The target is the ribonuclease VapC from Actinomycetes.

Target sequence: MRYVFVDTDVFSYLWQGVNVERYRRHLEGVIPALSFASVGELYYGAAKKGWGAKKLQSLEEAIRRYLIAPYHEDIARLWGTLRARAAAQGHALGAPQQANDLWVCATAIYYDAPLLTGNHRHFANFPGLSLLV

Starting minibinder sequence: SEAFTFSYFIDEARSRQNRKMLEESVKDPDNIERLAKIIRSQEGLSEEQKEELIEKIRELGNLTHEEFSAAMDAFIASQ

The two are predicted to dock like this:
């Protein structure tokens, strides 16, 4: 069985039942995974919107169905190297505001697992990253 | 059956990247429980197969890196 990362938007779509047919077929027979950056974005969104305990519990239950990819110092080293390289090449992921998306990339590359995303153009042609279509 | 559980575990044992994710994940009890939940949701596994696989994963959580690597290599070699 292989691991598949989902980005924050795909997680949200699957959790809320939006566009499920587009994404769920890629997750049959796999272990779905989240980067810590995606988990951070989800809790930031919940806090910013002032979610109550019931909706937070629903979010937490949904997250429990995903493996949370363990942090390793080598992921941070990769992130720094990838950012410098992307910025030098003018790739969008090298921009400061894309730091969380780059954490997702660095984590997926480190674990050699593909990324499931609805925004293929944003991640296209990023060295070492495999995308599911 | 043992053949299905065996095939699943073989993929983890043979892939260096899958070994890395599994080894790091079983160090965190919360990730062990996430893996258990994912396995329990699988269609095409018997309840006995799910329980056996989950127990194997829990056992891996107590191993050092060297013990984990040896366990994966011994499992492959026994095939």
């Amino acid at each position: 069985m292989r691991y598949v990362f989902v980005d924050t938007d795909v997680f949200s779509y699957l959790w809320q039942g939006v566009n499920v047919e587009r994404y769920r077929r890629h997750l049959e027979g796999v272990i779905p995974a989240l980067s810590f950056a995606s988990v951070g974005e989800l809790y930031y969104g919940a806090a910013k919107k002032g979610w109550g305990a019931k909706k937070l519990q629903s979010l937490e239950e949904a997250i429990r169905r995903y493996l949370i990819a363990p942090y390793h110092e080598d992921i941070a080293r990769l992130w720094g190297t990838l950012r410098a390289r992307a910025a030098a090449q003018g790739h969008a992921l090298g921009a400061p505001q894309q730091a969380n998306d780059l954490w997702v990339c660095a984590t997926a590359i480190y674990y050699d697992a593909p990324l499931l995303t609805g925004n293929h153009r944003h991640f296209a042609n990023f060295p070492g990253l495999s995308l599911l279509v | 059956s043992e053949a299905f559980t065996f095939s699943y575990f073989i993929d983890e044992a043979r892939s260096r990247q899958n070994r890395k994710m599994l080894e790091e994940s079983v160090k965190d009890p919360d990730n062990i429980e996430r893996l258990a939940k994912i396995i329990r949701s699988q269609e095409g596994l018997s309840e006995e197969q799910k329980e056996e696989l989950i127990e194997k994963i829990r056992e891996l959580g107590n191993l050092t890196h060297e013990e984990f690597s040896a366990a994966m290599d011994a499992f492959i070699a026994s095939q």

All structures and effects described here are computed predictions, not measurements, and may not reflect real binding.

Incorporating Ile38→Leu is predicted to reduce affinity relative to the starting design, which remains the reference. In binder helix 3, Ile38 packs against target Ile31, Pro32, Arg65 and Tyr66, whereas leucine only grazes Ile31 and Pro32. The side chains are alike in size and hydrophobicity, so the branching of isoleucine probably fits this surface better.

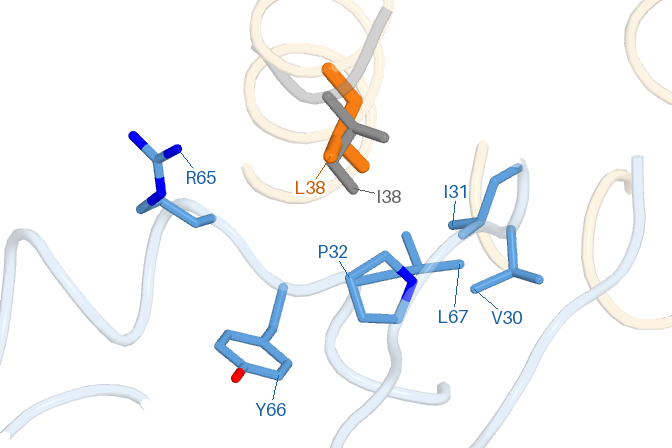
Ile38→Leu is shown near target Ile31, Pro32, Arg65 and Tyr66, with the old side chain gray, the new one orange and target residues blue. Here and below, any dashes link polar atoms that lie close in one sampled model; the description keeps to bonds found in a majority of the models.

Once Lys20→Glu is introduced, the design is expected to become a far weaker binder, and the reference is retained. Lys20, in helix 2, lies against target Tyr110 and Tyr111. The variant cannot be placed reliably on the target, but a shorter, negatively charged side chain plausibly suits these aromatic rings less well.

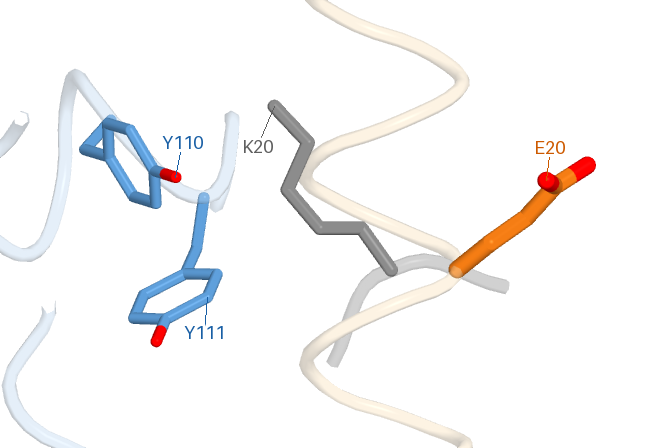
Lys20→Glu is shown beside target Tyr110 and Tyr111.

As far as predicted binding goes, the combination of Phe4→Leu, Asn18→Ala and Asn31→Gln is roughly neutral, and it is not adopted. Binder position 4 has no stable target contact with either residue. Ala18 still touches target Tyr3, and Gln31 preserves both the packing against target Leu67 and the hydrogen bond to the Ile68 backbone, consistent with little net change.

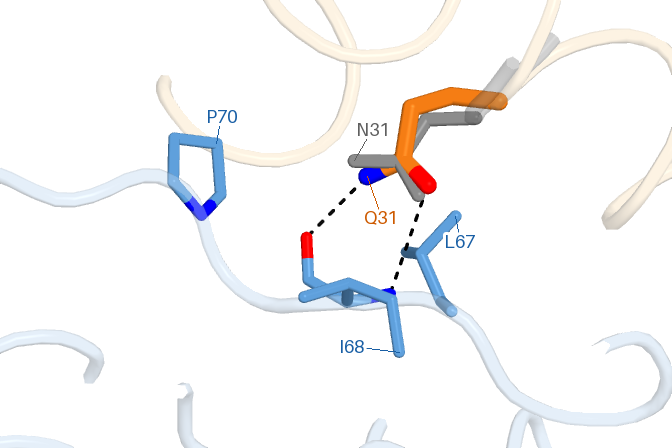
Asn31→Gln is shown with target Leu67, Ile68 and Pro70.

In the variant with Lys20→Arg, Met21→Phe and Ser25→Leu, modelled binding is far weaker than in the reference, which stands. Met21 reaches from helix 2 into a hydrophobic patch of target Tyr3, Phe5, Leu67, Ala69 and Tyr111. Here Phe21 keeps the tyrosines and adds Pro70 but loses the rest. Arg20 hydrogen-bonds to target Tyr110 while leaving Tyr111, and Leu25 stays against Leu67. The loss cannot be assigned to any single mutation.

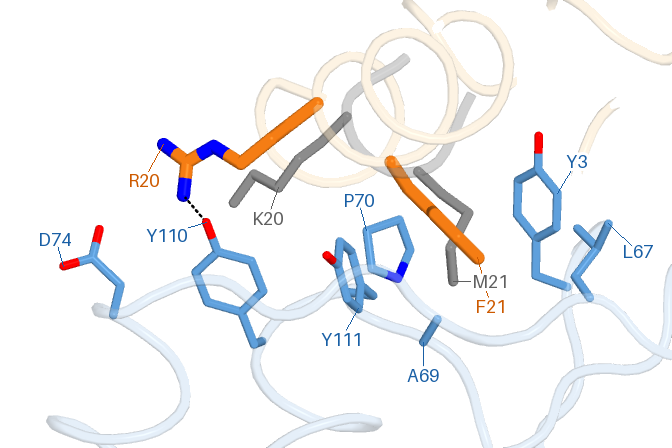
Met21→Phe and Lys20→Arg are shown among target Tyr3, Leu67, Pro70, Tyr110 and Tyr111.

Computed affinity after Glu12→Asp, Lys20→Arg and Asn31→His stands far below that of the reference, and the set is dropped. In the reference, Glu12 in helix 1 hydrogen-bonds to target Tyr3, Lys20 meets Tyr110 and Tyr111, and Asn31 bonds to the Ile68 backbone. Altered reach could disturb these interactions, but the variant has no dependable binding position to confirm this.

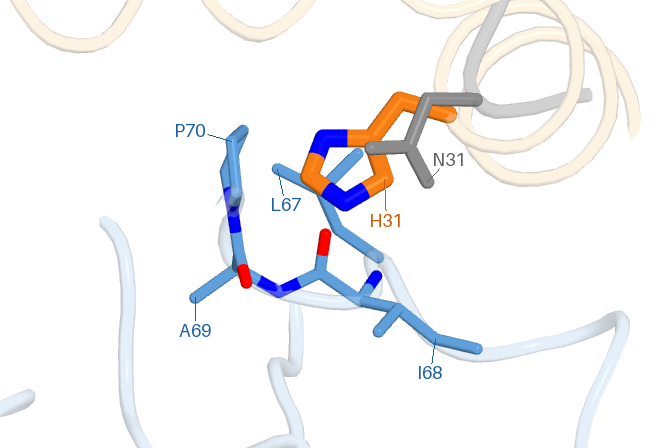
Asn31→His is shown near target Leu67 and Ile68, with the variant superimposed on the reference pose.

Incorporating Asp11→Trp, Met21→Val and Ser25→Leu is predicted to reduce affinity sharply, so none is kept. Asp11 originally just brushes target Met1, while Met21 and Ser25 both contact target Leu67. Valine may be too short for the hydrophobic patch, or leucine too bulky at position 25, although the new contacts are uncertain.

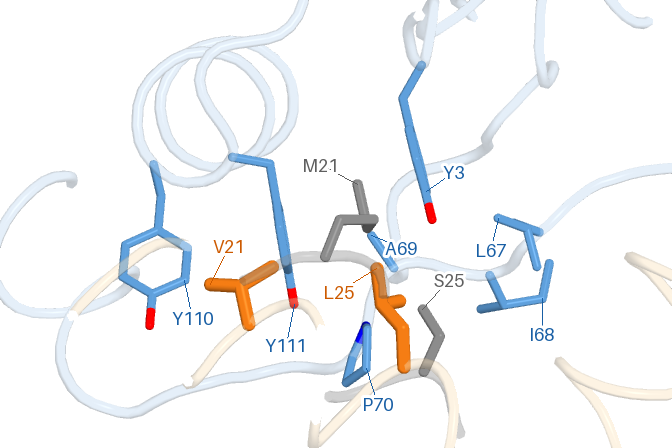
Met21→Val and Ser25→Leu are shown with target Tyr3, Leu67, Ala69 and Tyr111.

Once Tyr8→Met, Asp11→Glu and Glu24→Asp are introduced, predicted binding becomes neither appreciably tighter nor weaker, and the reference is unchanged. Binder positions 8 and 11 lose touch with target Met1. Asp24 keeps the contact with target Pro70 and adds a hydrogen bond to Tyr111, while binder Glu12 gains a salt bridge to target Arg2. These gains and losses may cancel.

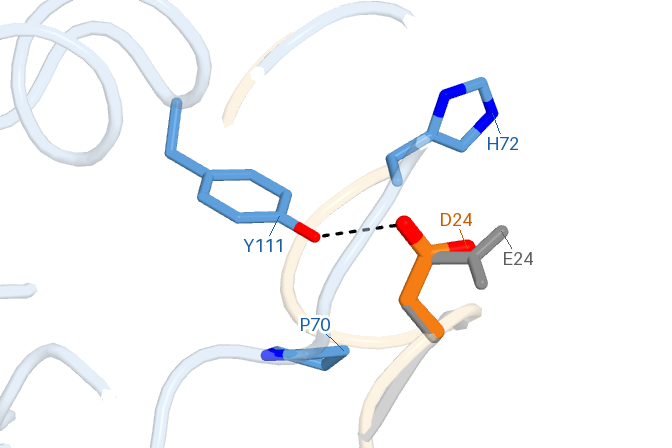
Glu24→Asp is shown beside target Pro70, His72 and Tyr111.

For modelled binding, the combination of Gln17→Arg, Asn31→Gln and Lys37→Gln is strongly detrimental, and it is discarded. In the reference, Gln17 rests against target Tyr111 and Asp112, Asn31 against Leu67, and Lys37 against Arg64 and Arg65. The variant's placement is too uncertain for its contacts to explain the loss.

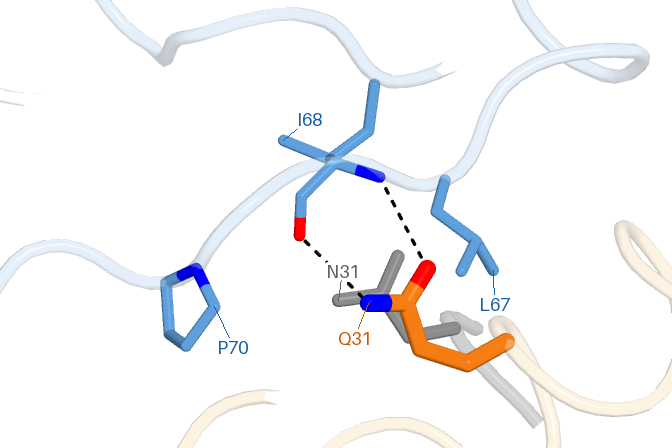
Asn31→Gln is shown next to target Leu67, Ile68 and Pro70.

In the Ser25→Gln variant, association with the target is expected to be far weaker than in the reference, so serine stays. Ser25 sits in helix 2 against target Leu67. No reliable complex emerges with glutamine, which suggests little room for a long polar side chain here.

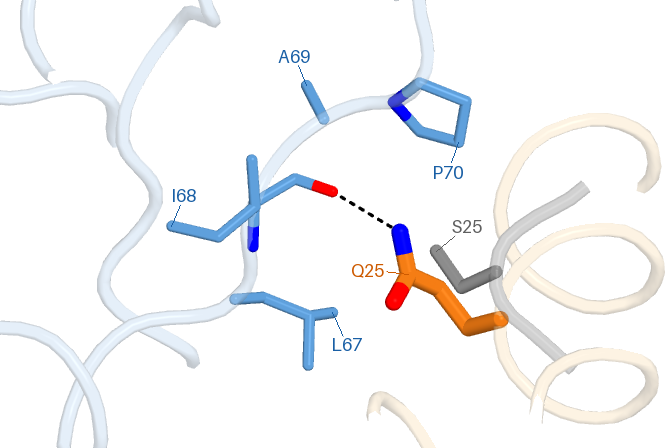
Ser25→Gln is shown with target Leu67, Ile68, Ala69 and Pro70.

Predicted affinity after Met21→Leu, Asn31→Trp and Gln42→Met stands far below that of the reference, and the variant is set aside. The mutations alter the residue in the hydrophobic patch, remove the amide that bonds to target Ile68, and replace a loop residue that skims target Gly29 and Val30. Tryptophan may crowd the interface, but without a trustworthy pose the cause remains open.

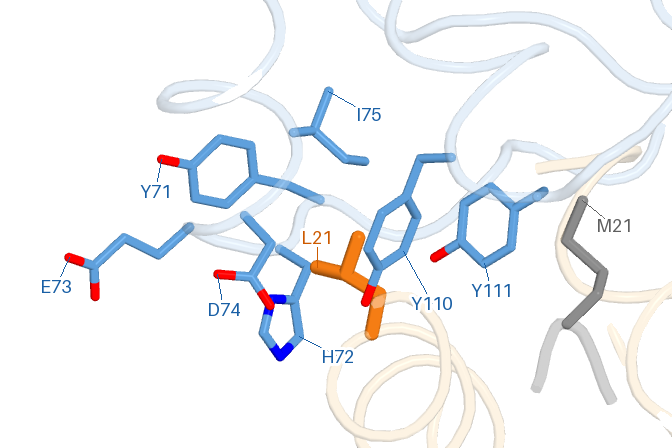
Met21→Leu is shown with target Tyr71, His72, Tyr110 and Tyr111, with the variant overlaid on the reference pose.

Incorporating Gln17→Arg, Ser25→Asn and Asn31→Gln is expected to reduce affinity greatly, and the reference holds. Arg17 exchanges contact with target Asp112 for packing against Tyr110 and a hydrogen bond to its backbone, while positions 25 and 31 keep their partners. Binder Lys20 loses target Tyr111 and Lys37 loses Arg64, but binder Arg34 gains hydrogen bonds to the target backbone. These contacts do not account for so large a decline.

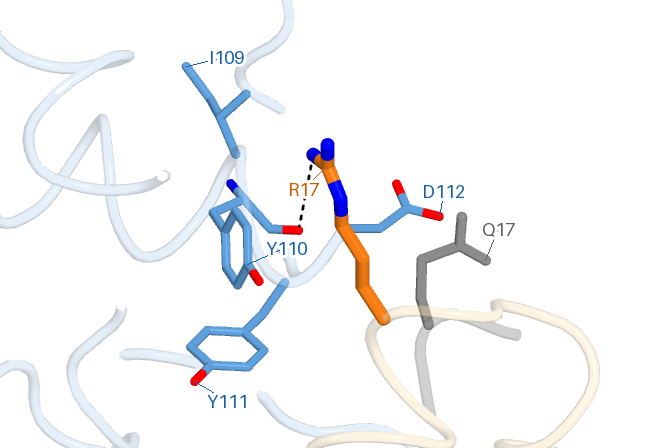
Gln17→Arg is shown beside target Tyr110, Tyr111 and Asp112.

Once Met21→Trp is introduced, the design becomes a far weaker binder in the prediction, and the mutation is rejected. Tryptophan covers much of the same patch and adds target Pro70, but no longer reaches Phe5. Nearby, binder Gln17 and Lys20 lose target Tyr111, and Asn18 loses Tyr3. The large indole may prop helix 2 away from the surface.

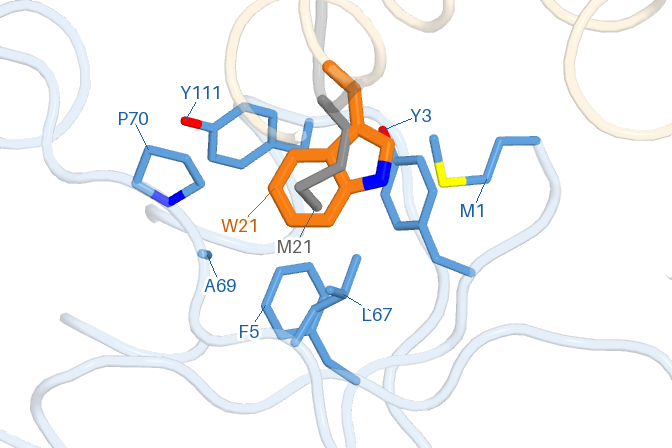
Met21→Trp is shown among target Tyr3, Phe5, Leu67, Ala69, Pro70 and Tyr111.

As far as predicted binding goes, Asn18→Arg is beneficial, and this variant becomes the reference. Asn18, in helix 2, contacts only target Tyr3. Arginine keeps that packing and extends to target Asp112, forming a salt bridge and a hydrogen bond to its backbone. Pairing a long, positive side chain with this acidic loop residue probably outweighs the lost contact between binder Lys20 and target Tyr111.

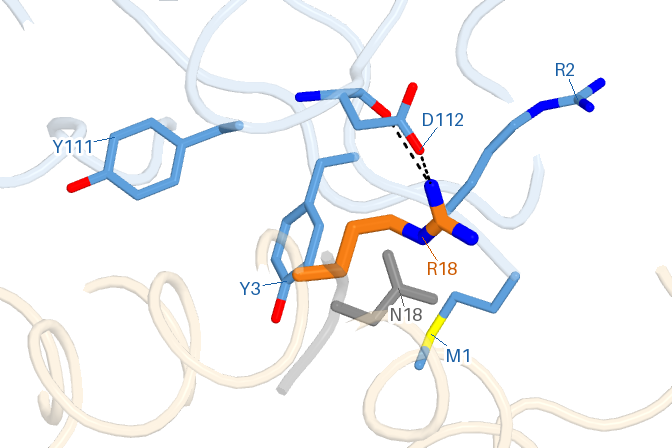
Asn18→Arg is shown with target Tyr3, Tyr111 and Asp112.

In the variant with Tyr8→Phe, Glu12→Gln and Ser78→Ala, modelled binding is stronger than in the reference, and all three are carried forward. Phe8 gives up tyrosine's hydrogen bond to the target Met1 backbone but packs against both Met1 and Ile31. Whereas Glu12 lies against target Met1 and Arg2 in the reference, Gln12 hydrogen-bonds to the Met1 backbone and to Tyr3, its amide being both donor and acceptor. Position 78 makes no lasting contact, so the helix 1 mutations are the likelier contributors, though neither is isolated.

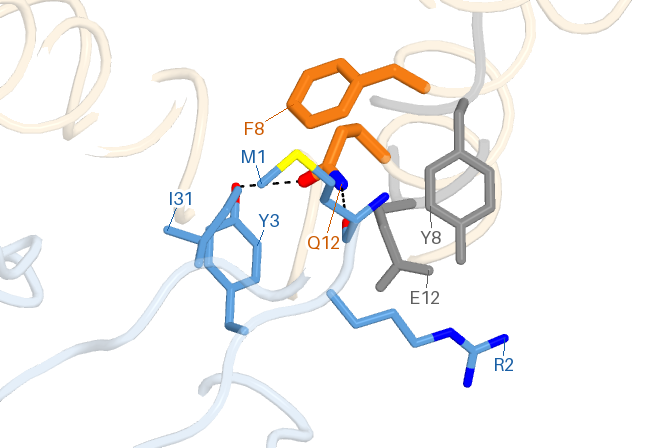
Glu12→Gln and Tyr8→Phe are shown with target Met1, Arg2, Tyr3 and Ile31.

Computed affinity after Phe4→Met, Ser25→Thr and Asn31→Gln stands below that of the new reference, which is retained. Position 4 still lacks a stable contact, and Thr25 stays against target Leu67. Gln31 keeps the bond to target Ile68, but both it and binder Leu35 lose Leu67. Looser packing around that leucine may explain the decline.

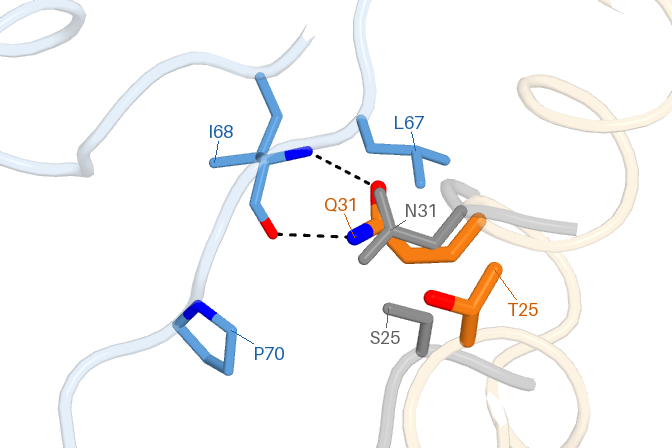
Asn31→Gln and Ser25→Thr are shown beside target Leu67, Ile68 and Pro70.

Incorporating Met21→Phe, Lys37→Ser and Ile76→Val is predicted to boost affinity, and the variant becomes the reference. Phe21 retains methionine's contacts with target Tyr3, Leu67, Ala69 and Tyr111 and adds Phe5, Ala33 and Ile68. Ser37 loses lysine's salt bridge to target Glu61 and most of its contact with Arg64, while position 76 has no steady partner. Fuller hydrophobic packing plausibly drives the gain, although Phe21 is not tested alone. Its earlier poor showing may reflect the accompanying Arg20 and Leu25 or the different background.

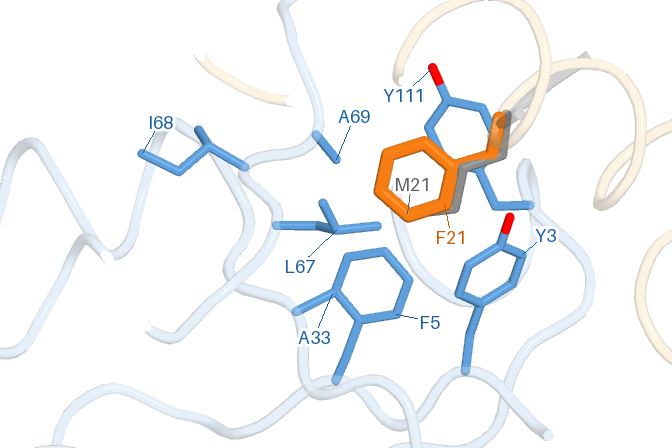
Met21→Phe is shown among target Tyr3, Phe5, Ala33, Leu67, Ile68, Ala69 and Tyr111.

Once Gln17→Phe, Arg18→Phe and Asn31→Gln are introduced, the design is expected to become a much weaker binder, and none is kept. Phe17 holds only target Tyr111 and Phe18 only Tyr3, so both lose Asp112, as does binder Ser15. Gln31 also leaves target Leu67. Nonpolar rings cannot replace the salt bridge and hydrogen bonds around Asp112, which likely contributes to the loss.

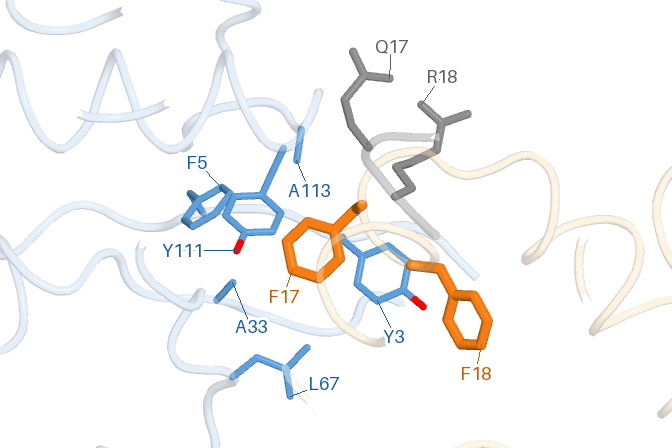
Gln17→Phe and Arg18→Phe are shown near target Tyr3, Phe5 and Tyr111, with the reference binder overlaid on the variant's pose.

For predicted binding, Gln42→Thr is detrimental, and glutamine stays. From a binder loop, Gln42 packs against target Met1, which the shorter threonine scarcely reaches. The backbone hydrogen bond between binder Phe8 and Met1 also disappears, as does the contact of binder Asp11 with target Arg2. Glutamine may therefore help to hold the target's N terminus.

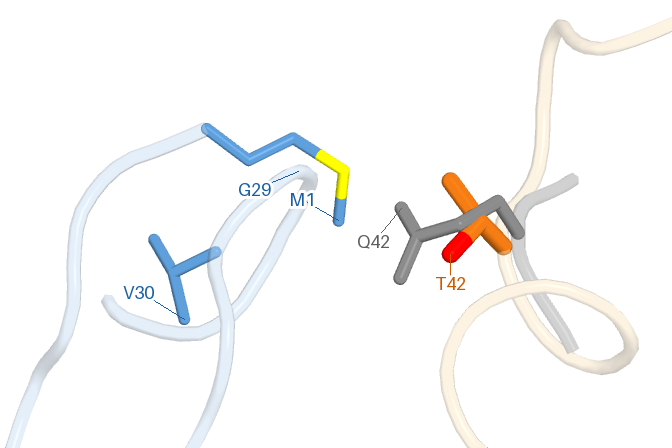
Gln42→Thr is shown with target Met1, Gly29 and Val30.

In the Gln17→His variant, modelled binding is weaker than in the reference, and the mutation is not adopted. Gln17 spans target Tyr110, Tyr111 and Asp112, whereas histidine touches only Tyr111. Binder Ser15 and Glu24 also lose their hydrogen bonds to Asp112 and Tyr111, respectively. A flexible amide seems to follow this surface better than a rigid ring.

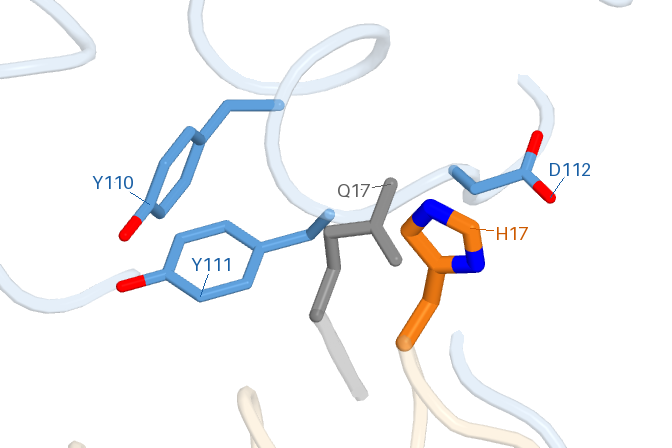
Gln17→His is shown beside target Tyr110, Tyr111 and Asp112.

The best design overall carries Tyr8→Phe, Glu12→Gln, Asn18→Arg, Met21→Phe, Lys37→Ser, Ile76→Val and Ser78→Ala. It is predicted to bind far better than the starting design, through a confidently modelled interface.

Final sequence: SEAFTFSFFIDQARSRQRRKFLEESVKDPDNIERLASIIRSQEGLSEEQKEELIEKIRELGNLTHEEFSAAMDAFVAAQ

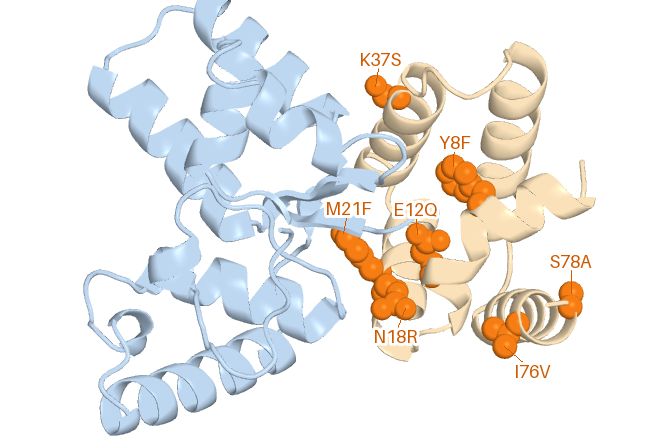
The whole final complex is shown with the target pale blue, the binder pale orange and the side chains that differ from the start as orange spheres.

The predictions favor a binder anchored by helix 2, with phenylalanine at position 21 filling the patch around target Tyr3, Phe5, Leu67 and Tyr111. Polar residues surround this anchor. Arg18, the only improvement demonstrated by a single mutation, pairs with target Asp112, supported by Ser15 and a flexible Gln17. Lys20 lies against target His72 and Tyr110, and an acidic residue at position 24 hydrogen-bonds to Tyr111.

On the flanks, the predictions favor a small Ser25 against target Leu67, an amide at binder position 31 for the Ile68 backbone, and isoleucine at position 38 against target Ile31 and Pro32. Binder Phe8, Gln12 and Gln42 together engage target Met1. Single mutations argue against histidine at binder position 17, glutamate at 20, tryptophan at 21, glutamine at 25, leucine at 38 and threonine at 42. Every variant that enlarges Ser25 or replaces Gln17 or Lys20 is also predicted to bind more weakly, although most of these carry other mutations as well.